Engineer: How does a nanobody grip a helical surface where leucines and an isoleucine lie among lysines and acidic residues? It has to cover the grease without stranding the charges. The target is MJ1331, an acylphosphatase-like protein from Methanocaldococcaceae.

Target sequence: MVASMATTYELRIYGNVECAEFIDKVESLGKLLDVNGVVYVYKDSVRILANFPNEKKRQLFKEIIKDLEDDGGLIKVERIEERDLNTYIEFPNGLNKISTNELKEINKKLDKTISYLENIFNALEKQIKVSEEIRDILKDTFEV

Starting nanobody: EVQLVESGGGLVQAGGSLRLSCVASGILTDKHVMAWYRQPPGNERDWVATIAYDYIDYADSVKGRFTVSRDNAKNTLYLQMNSLEPEDTATYYCWDWLRSIWGQGTLVTVSS

In silico complex, binder last:
């Protein structure tokens, strides 16, 4: 494996964050930090699928968003969940809001990608468990 | 509400230096995301530099010549411009990311 392969991240941002003002702030911050991806509202969160230029900018982006609070107190970030998708999704330049139709298309692609990755991880985990069971049997037979 | 006021612009010869100031009417902290932009005559507004927490970044055209800093006790963002070139001629603006506000701008003219 090449140690510095680029991957796409998912961020899920929870709190009082579903307003257009918050989304606009996320979008403009993406421009300042060279973040490419999409931002949208889904279920109880604002979600971002994005490619970050480097680890430092990814951590800075999260830190700035986590500290975000408007003057009126209507925007409040309570929690950010992050997941490395272990794949690379190519995005146009910029961090862009997406429409409902675009959201449906991305969700279809993401759900398929995540399911595939989850199936691979589950198969590997099962294989590891079988290997551990065999090792335990051998240990009992040889008393070591 | 919160306003940004730039100052320090003027006429300077190529190779010279200027320091621009951007005074905010509200409190600035290390957690404010601020930027400098410039608009050359007859052209679009171009990004110059960003300061966000401890992170500072510059456009390639000014890297090594310009330095951003801030003095939170004075609610002021600075742009130190050295080795000025005629191509640096522009109206310079500061920008507050959180509030999406611009200053009025300060004109810098660099003569050859």
């Amino acid at each position: 494996m090449v140690a510095s392969m680029a991957t796409t991240y998912e961020l899920r941002i929870y709190g009082n964050v579903e307003c257009a003002e918050f989304i606009d702030k996320v979008e403009s911050l993406g421009k300042l930090l060279d973040v490419n991806g999409v931002v949208y509202v889904y279920k109880d969160s604002v979600r971002i699928l994005a490619n970050f230029p480097n680890e430092k900018k990814r951590q800075l982006f999260k830190e700035i968003i986590k500290d975000l609070e408007d003057d009126g107190g209507l925007i409040k970030v309570e929690r950010i969940e992050e997941r490395d998708l272990n794949t690379y999704i190519e995005f146009p330049n910029g961090l862009n809001k997406i429409s409902t139709n675009e959201l449906k298309e991305i969700n279809k692609k993401l759900d398929k990608t995540i399911s595939y990755l989850e199936n691979i991880f589950n198969a590997l985990e099962k294989q590891i468990k079988v290997s551990e069971e065999i090792r335990d049997i051998l240990k009992d037979t040889f008393e070591v | 509400e919160v306003q940004l006021v730039e100052s320090g612009g003027g006429l300077v010869q190529a190779g010279g230096s200027l320091r621009l100031s951007c005074v905010a009417s509200g409190i600035l902290t290390d957690k404010h995301v601020m930027a400098w932009y410039r608009q050359p005559p007859g052209n679009e507004r171009d990004w110059v530099a960003t300061i966000a927490y401890d992170y500072i970044d510059y456009a390639d055209s000014v890297k090594g010549r310009f330095t951003v800093s801030r003095d939170n006790a004075k609610n002021t963002l600075y742009l130190q411009m050295n080795s000025l070139e005629p191509e640096d001629t522009a109206t310079y603006y500061c920008w507050d990311w959180l509030r999406s506000i611009w200053g009025q701008g300060t004109l810098v003219t660099v003569s050859s």

Analyst: All structures here are computed, and every verdict on binding is a prediction from the modeled interface, not a measurement. Numbering runs sequentially along each chain, without an antibody scheme.

Initially, the binder's CDR1 pairs K31 with target D67 and rests V33 on target I64. CDR2 contributes Y53 and Y55, while CDR3 brings W95, W97 and L98. Each step is compared with the incumbent, the best design so far.

Engineer: What does Y53S do in CDR2?

Analyst: It is predicted to bind worse. The tyrosine lies against target L60, E63 and I64 and hydrogen-bonds to D67. Serine keeps a hydroxyl but makes no lasting contact, probably for lack of reach.

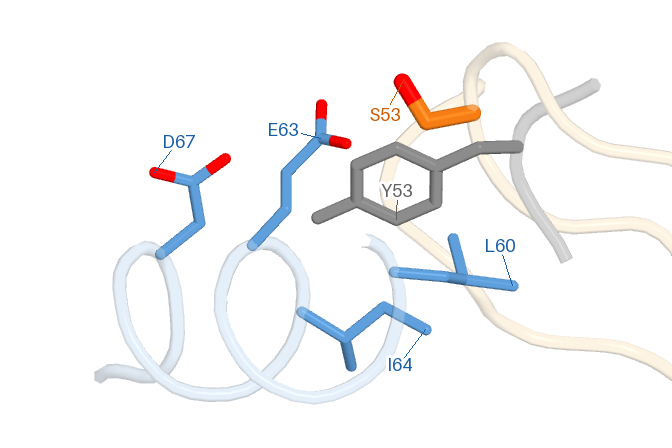
Y53S beside target L60, E63, I64 and D67, with the old side chain gray, the new one orange and target residues blue. Throughout, dashed lines are the polar contacts of just the one model drawn; the description keeps to bonds found in a majority of the models.

Engineer: And V33P in CDR1?

Analyst: Predicted binding is unchanged. Proline, also compact and nonpolar, takes over valine's contact with target I64. Binder K31 loses its salt bridge to target D67 at no evident cost. The incumbent stays.

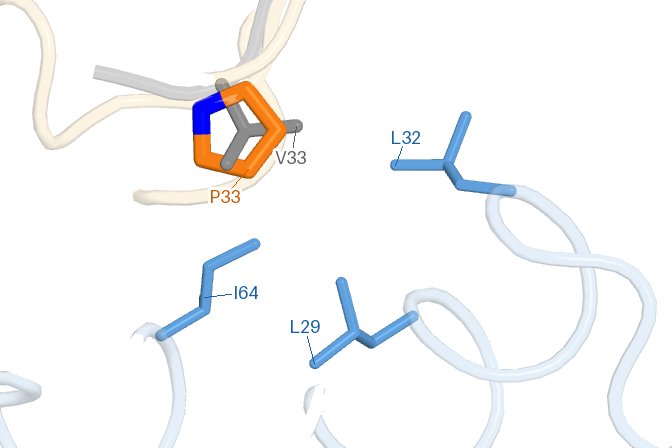
V33P with target L29, L32 and I64.

Engineer: What about R99K in CDR3?

Analyst: That is predicted to be neutral and is not kept. Arginine has no stable partner, and lysine only grazes target K25, so the swap preserves a charge at the margin. Binder K31 again loses its salt bridge.

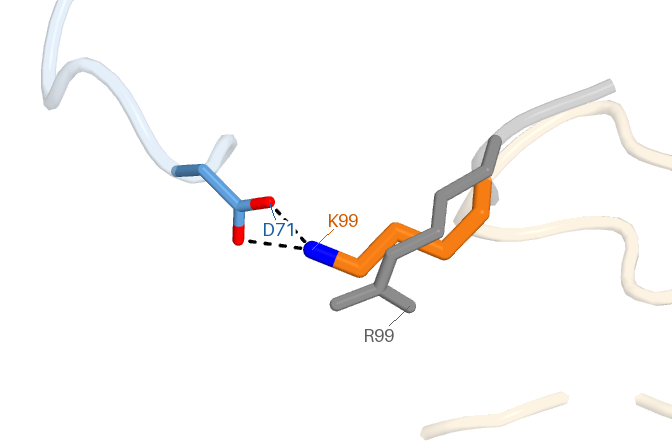
R99K with target D71.

Engineer: How does W97H fare in the same loop?

Analyst: Predicted affinity decreases. Tryptophan spreads across target K25, S28, L29, I64 and L68, hydrogen-bonding to S28 and the K25 backbone. Histidine keeps those bonds and adds contacts with target L32 and the L29 backbone, but leaves I64 and L68. The K31 bridge also goes. Extra polar bonding apparently cannot replace a broad nonpolar face.

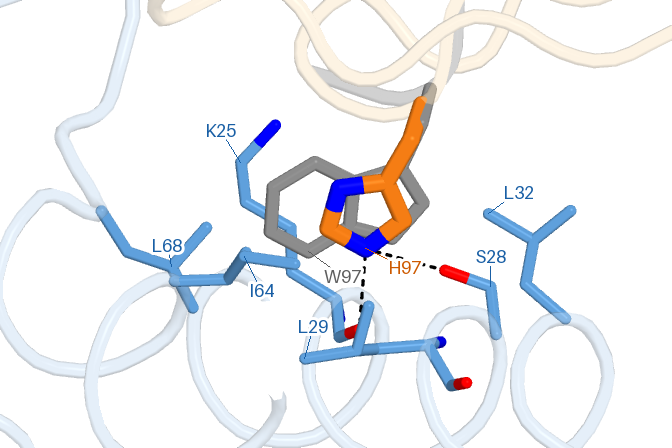
W97H among target K25, S28, L29, L32, I64 and L68.

Engineer: Suppose D57Y in CDR2 comes with W97F.

Analyst: The pair is predicted to be deleterious. Aspartate scarcely reaches target K57, whereas tyrosine lies against it and L33, and binder Y55 stops packing against that lysine. Phenylalanine retains tryptophan's packing partners and adds target L32, but loses the hydrogen bonds. That may be the cost, though neither substitution is isolated.

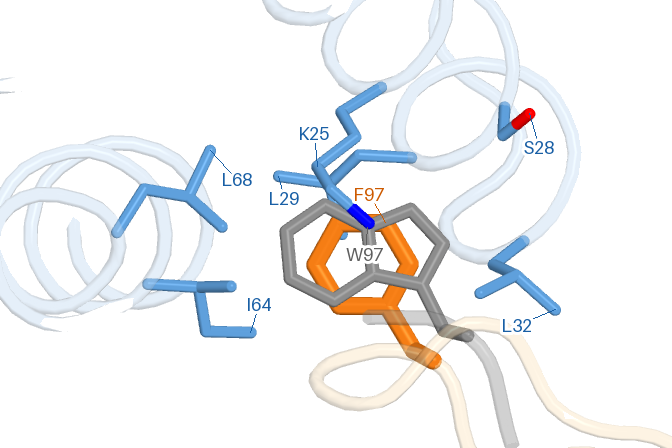
W97F among target K25, S28, L29, L32, I64 and L68.

Engineer: What happens with Y55P in CDR2?

Analyst: Predicted binding is reduced. Tyrosine covers target L33, K57 and L60 and hydrogen-bonds to K57. The proline variant has no reliable placement, so I can only infer that losing the ring or constraining the backbone is responsible.

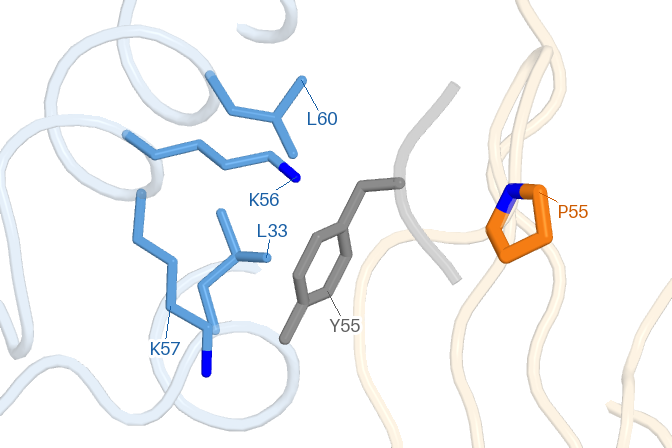
Y55P with target L33, K56, K57 and L60.

Engineer: And V33P/D57Y together?

Analyst: They are predicted to be tolerated, without displacing the incumbent. Proline touches target L32 as well as I64. Tyrosine leans on target K57, but binder Y55 gives up its packing there, suggesting a trade with no net gain. The K31 bridge is absent too.

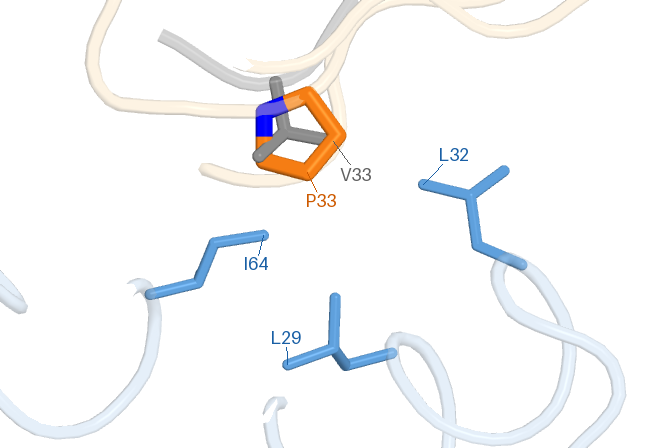
V33P with target L29, L32 and I64.

Engineer: What about V33P with L98N in CDR3?

Analyst: This is predicted to bind better, and both substitutions enter the incumbent. Proline stays on target I64, and the K31 bridge is lost. Asparagine gives up leucine's packing on target K25 but keeps the backbone hydrogen bond to it. It also settles against target E69 and hydrogen-bonds to that loop residue's backbone. Since V33P alone is predicted to be neutral, the gain probably comes from this polar fit.

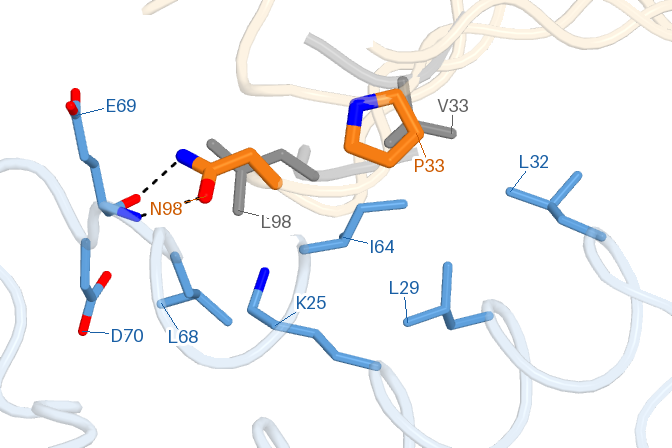
L98N and V33P with target K25, L29, L32, I64, L68, E69 and D70.

Engineer: From there, what does N98P do?

Analyst: It is predicted to be damaging. The backbone bond to target K25 survives, but all contact with E69 disappears, and binder K31 leaves target D67. Proline has no side-chain amide, which supports the idea that asparagine's bond to the loop matters.

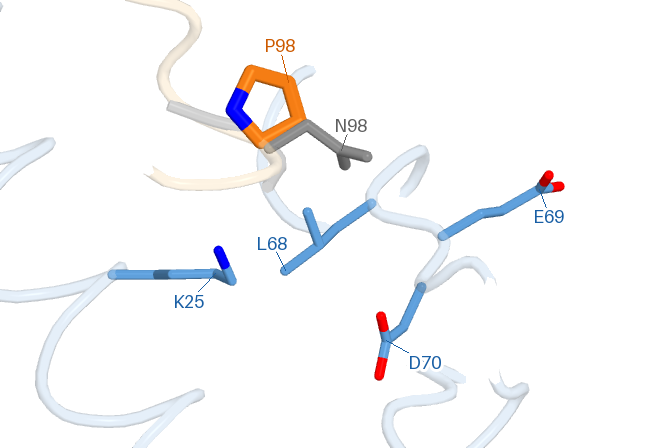
N98P with target K25, L68, E69 and D70.

Engineer: How about D57Y with W95I in CDR3?

Analyst: Predicted affinity decreases sharply. In the incumbent, W95 covers target S28 and L32, while binder D57 just brushes target K57. The variant cannot be placed with confidence. Removing the large ring is a plausible cause, since D57Y is tolerated in an earlier prediction, but W95I never appears alone.

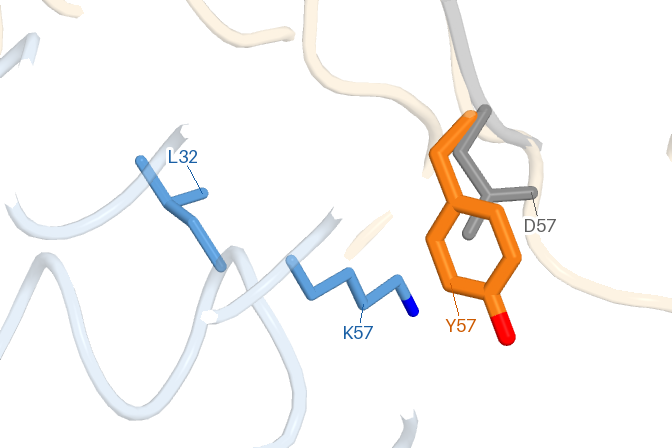
D57Y with target L32 and K57, the variant laid onto the earlier design's pose.

Engineer: And D57Y with T29L in CDR1?

Analyst: That combination is predicted to bind worse. Neither threonine nor leucine holds any contact with the target. Tyrosine again rests on target K57, and binder K31 loses touch with target D67. These contacts do not clearly explain the decline.

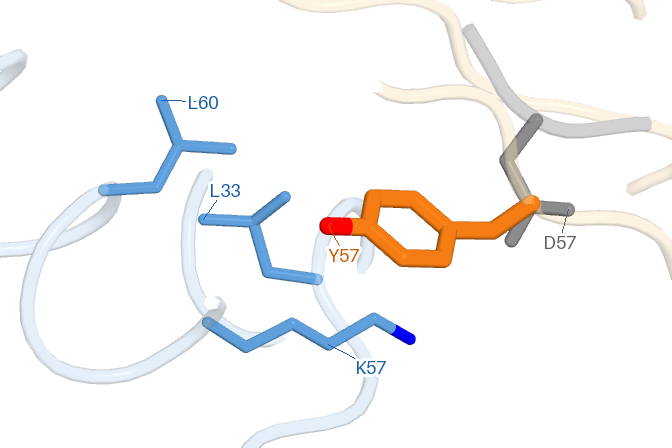
D57Y with target L33, K57 and L60.

Engineer: What about A52G/D57Y, both in CDR2?

Analyst: Predicted binding is improved, and this becomes the incumbent. Alanine lightly touches target L60 and I64, whereas glycine makes no stable contact. The pose shifts, and tyrosine now lies across target K56, Q59 and L60.

Binder P33 gains target D67, framework Y37 hydrogen-bonds to the target L32 backbone, and framework W47 meets target K56. In exchange, binder K31 leaves target D67, Y53 loses its hydrogen bond to D67, and Y55 loses its bond to target K57. Glycine may give the room or flexibility for this seating, but the credit belongs to the pair.

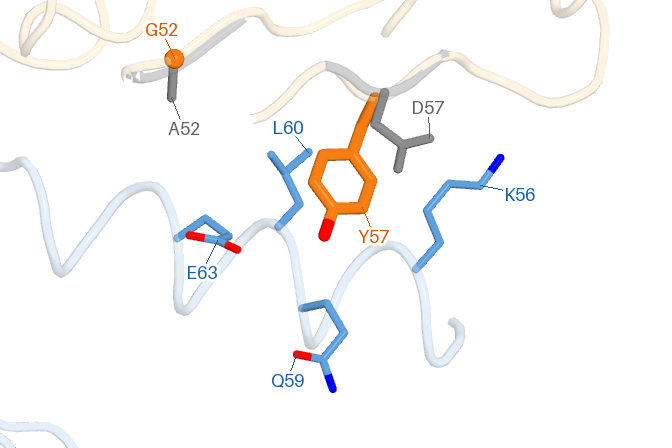
D57Y and A52G with target K56, Q59, L60 and E63, the old binder laid onto the new pose.

Engineer: What follows from H32Y in CDR1 together with Y57M?

Analyst: They are predicted to be strongly deleterious. The new tyrosine reaches target E69, where histidine has no steady partner. Methionine keeps target Q59 and L60 but drops K56. Binder W47, T50 and Y55 also lose their packing on target K57, I64 and L60, respectively. The CDR2 side seems to loosen, though either substitution could be responsible.

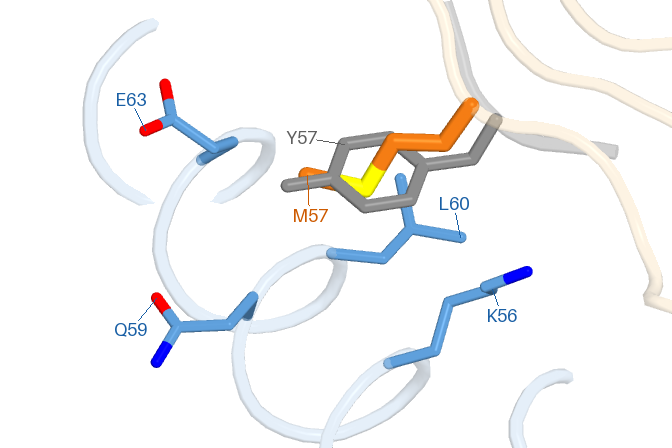
Y57M with target K56, Q59, L60 and E63.

Engineer: And Y55H/W97Y?

Analyst: This is predicted to bind far worse. In the shifted pose, binder Y55 lies on target L60 and E63 and hydrogen-bonds to D67, while W97 covers target L29, L32, L33 and I64. No dependable pose emerges for the variant. Both rings shrink, plausibly covering less nonpolar surface.

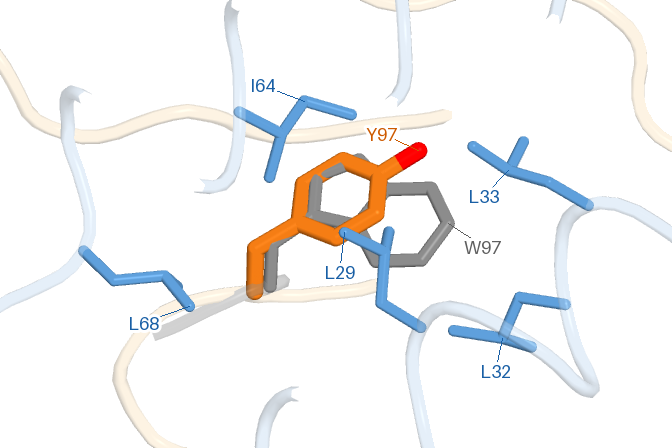
W97Y with target L29, L32, L33, I64 and L68.

Engineer: What about W97M/N98W?

Analyst: Predicted binding is greatly reduced, again without a trustworthy pose. Flexible methionine replaces the flat ring on the target's leucine patch. Tryptophan replaces a small amide that touches target L68 and bonds to the E69 backbone. Either mismatch could account for it.

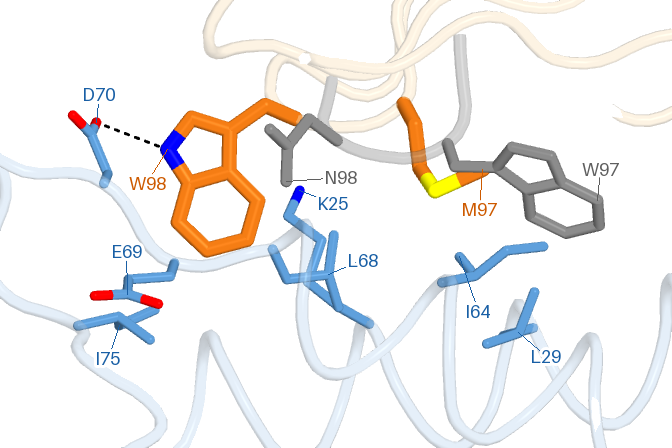
N98W and W97M with target K25, L29, I64, L68, E69, D70 and I75.

Engineer: How does Y55H/Y58R in CDR2 compare?

Analyst: It is predicted to be severely damaging, and its placement is uncertain. Histidine may not span target L60, E63 and D67 as tyrosine does. Binder Y58 bonds through its backbone to target K56, so arginine could bring positive charge near that lysine. The effects cannot be separated.

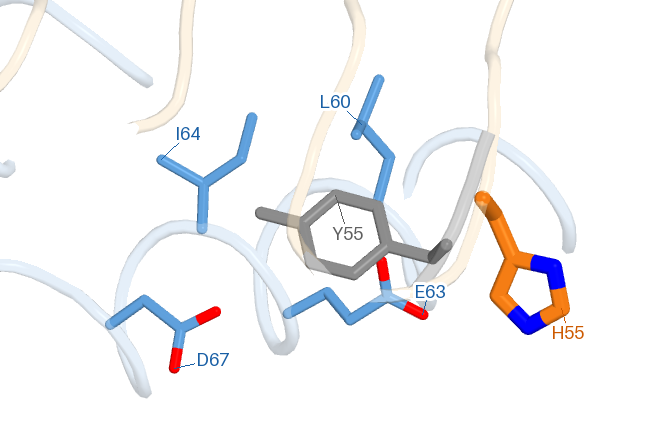
Y55H with target L60, E63, I64 and D67.

Engineer: And S100L in CDR3?

Analyst: Predicted affinity increases, so the incumbent takes this substitution. Serine merely skims target S28, while leucine rests against target K25. Lysine has a hydrocarbon stem beneath its charged tip, which likely suits a nonpolar neighbor.

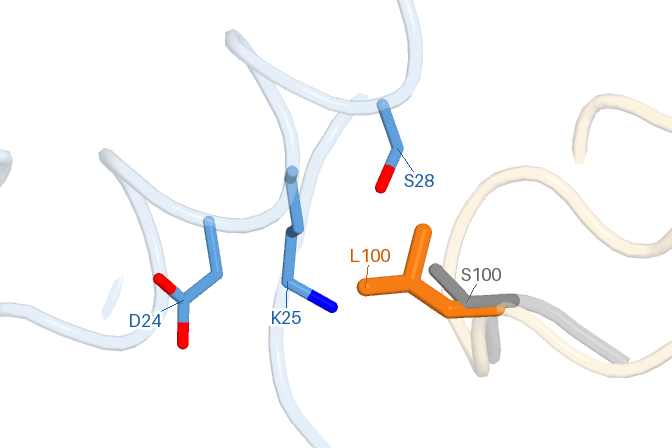
S100L with target D24, K25 and S28.

Engineer: Which design comes out best overall?

Analyst: The one carrying V33P/A52G/D57Y/L98N/S100L. It is predicted to bind far better than the start, with a confidently modeled interface.

Final nanobody: EVQLVESGGGLVQAGGSLRLSCVASGILTDKHPMAWYRQPPGNERDWVATIGYDYIYYADSVKGRFTVSRDNAKNTLYLQMNSLEPEDTATYYCWDWNRLIWGQGTLVTVSS

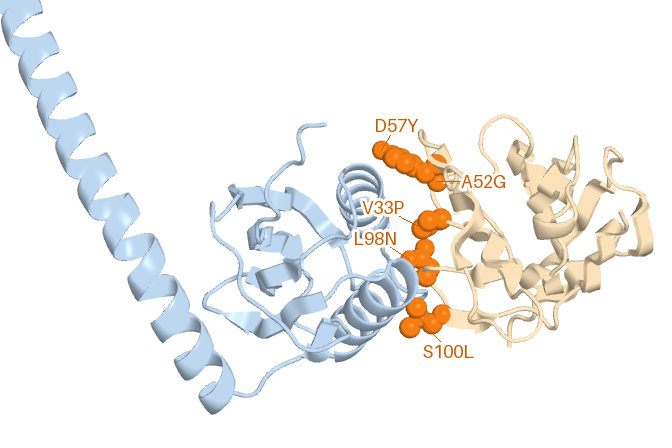
The whole final complex, with the target pale blue, the binder pale orange and side chains that differ from the start as orange spheres.

Engineer: So what does this target want from a binder?

Analyst: The predictions favor broad aromatic cover with well-placed polar bonds around it. Binder W97 covers target L29, L32, L33 and I64, with W95 and framework Y37 and W102 also on L32. Binder Y55 spans target L60, E63 and D67. Binder Y57, paired with G52, lies along target K56 through E63, while framework W47 packs nearby and framework D60 forms a salt bridge with target K56.

At the edges, they favor a small amide at binder position 98 for the target E69 backbone, and leucine at 100 against target K25. Compact valine or proline suits binder position 33, and the K31 salt bridge appears dispensable.

They disfavor proline at binder positions 55 and 98, serine at 53 in the starting pose, and smaller replacements for W97. Shrinking W95 or Y57 also looks risky, though that evidence comes only from paired substitutions.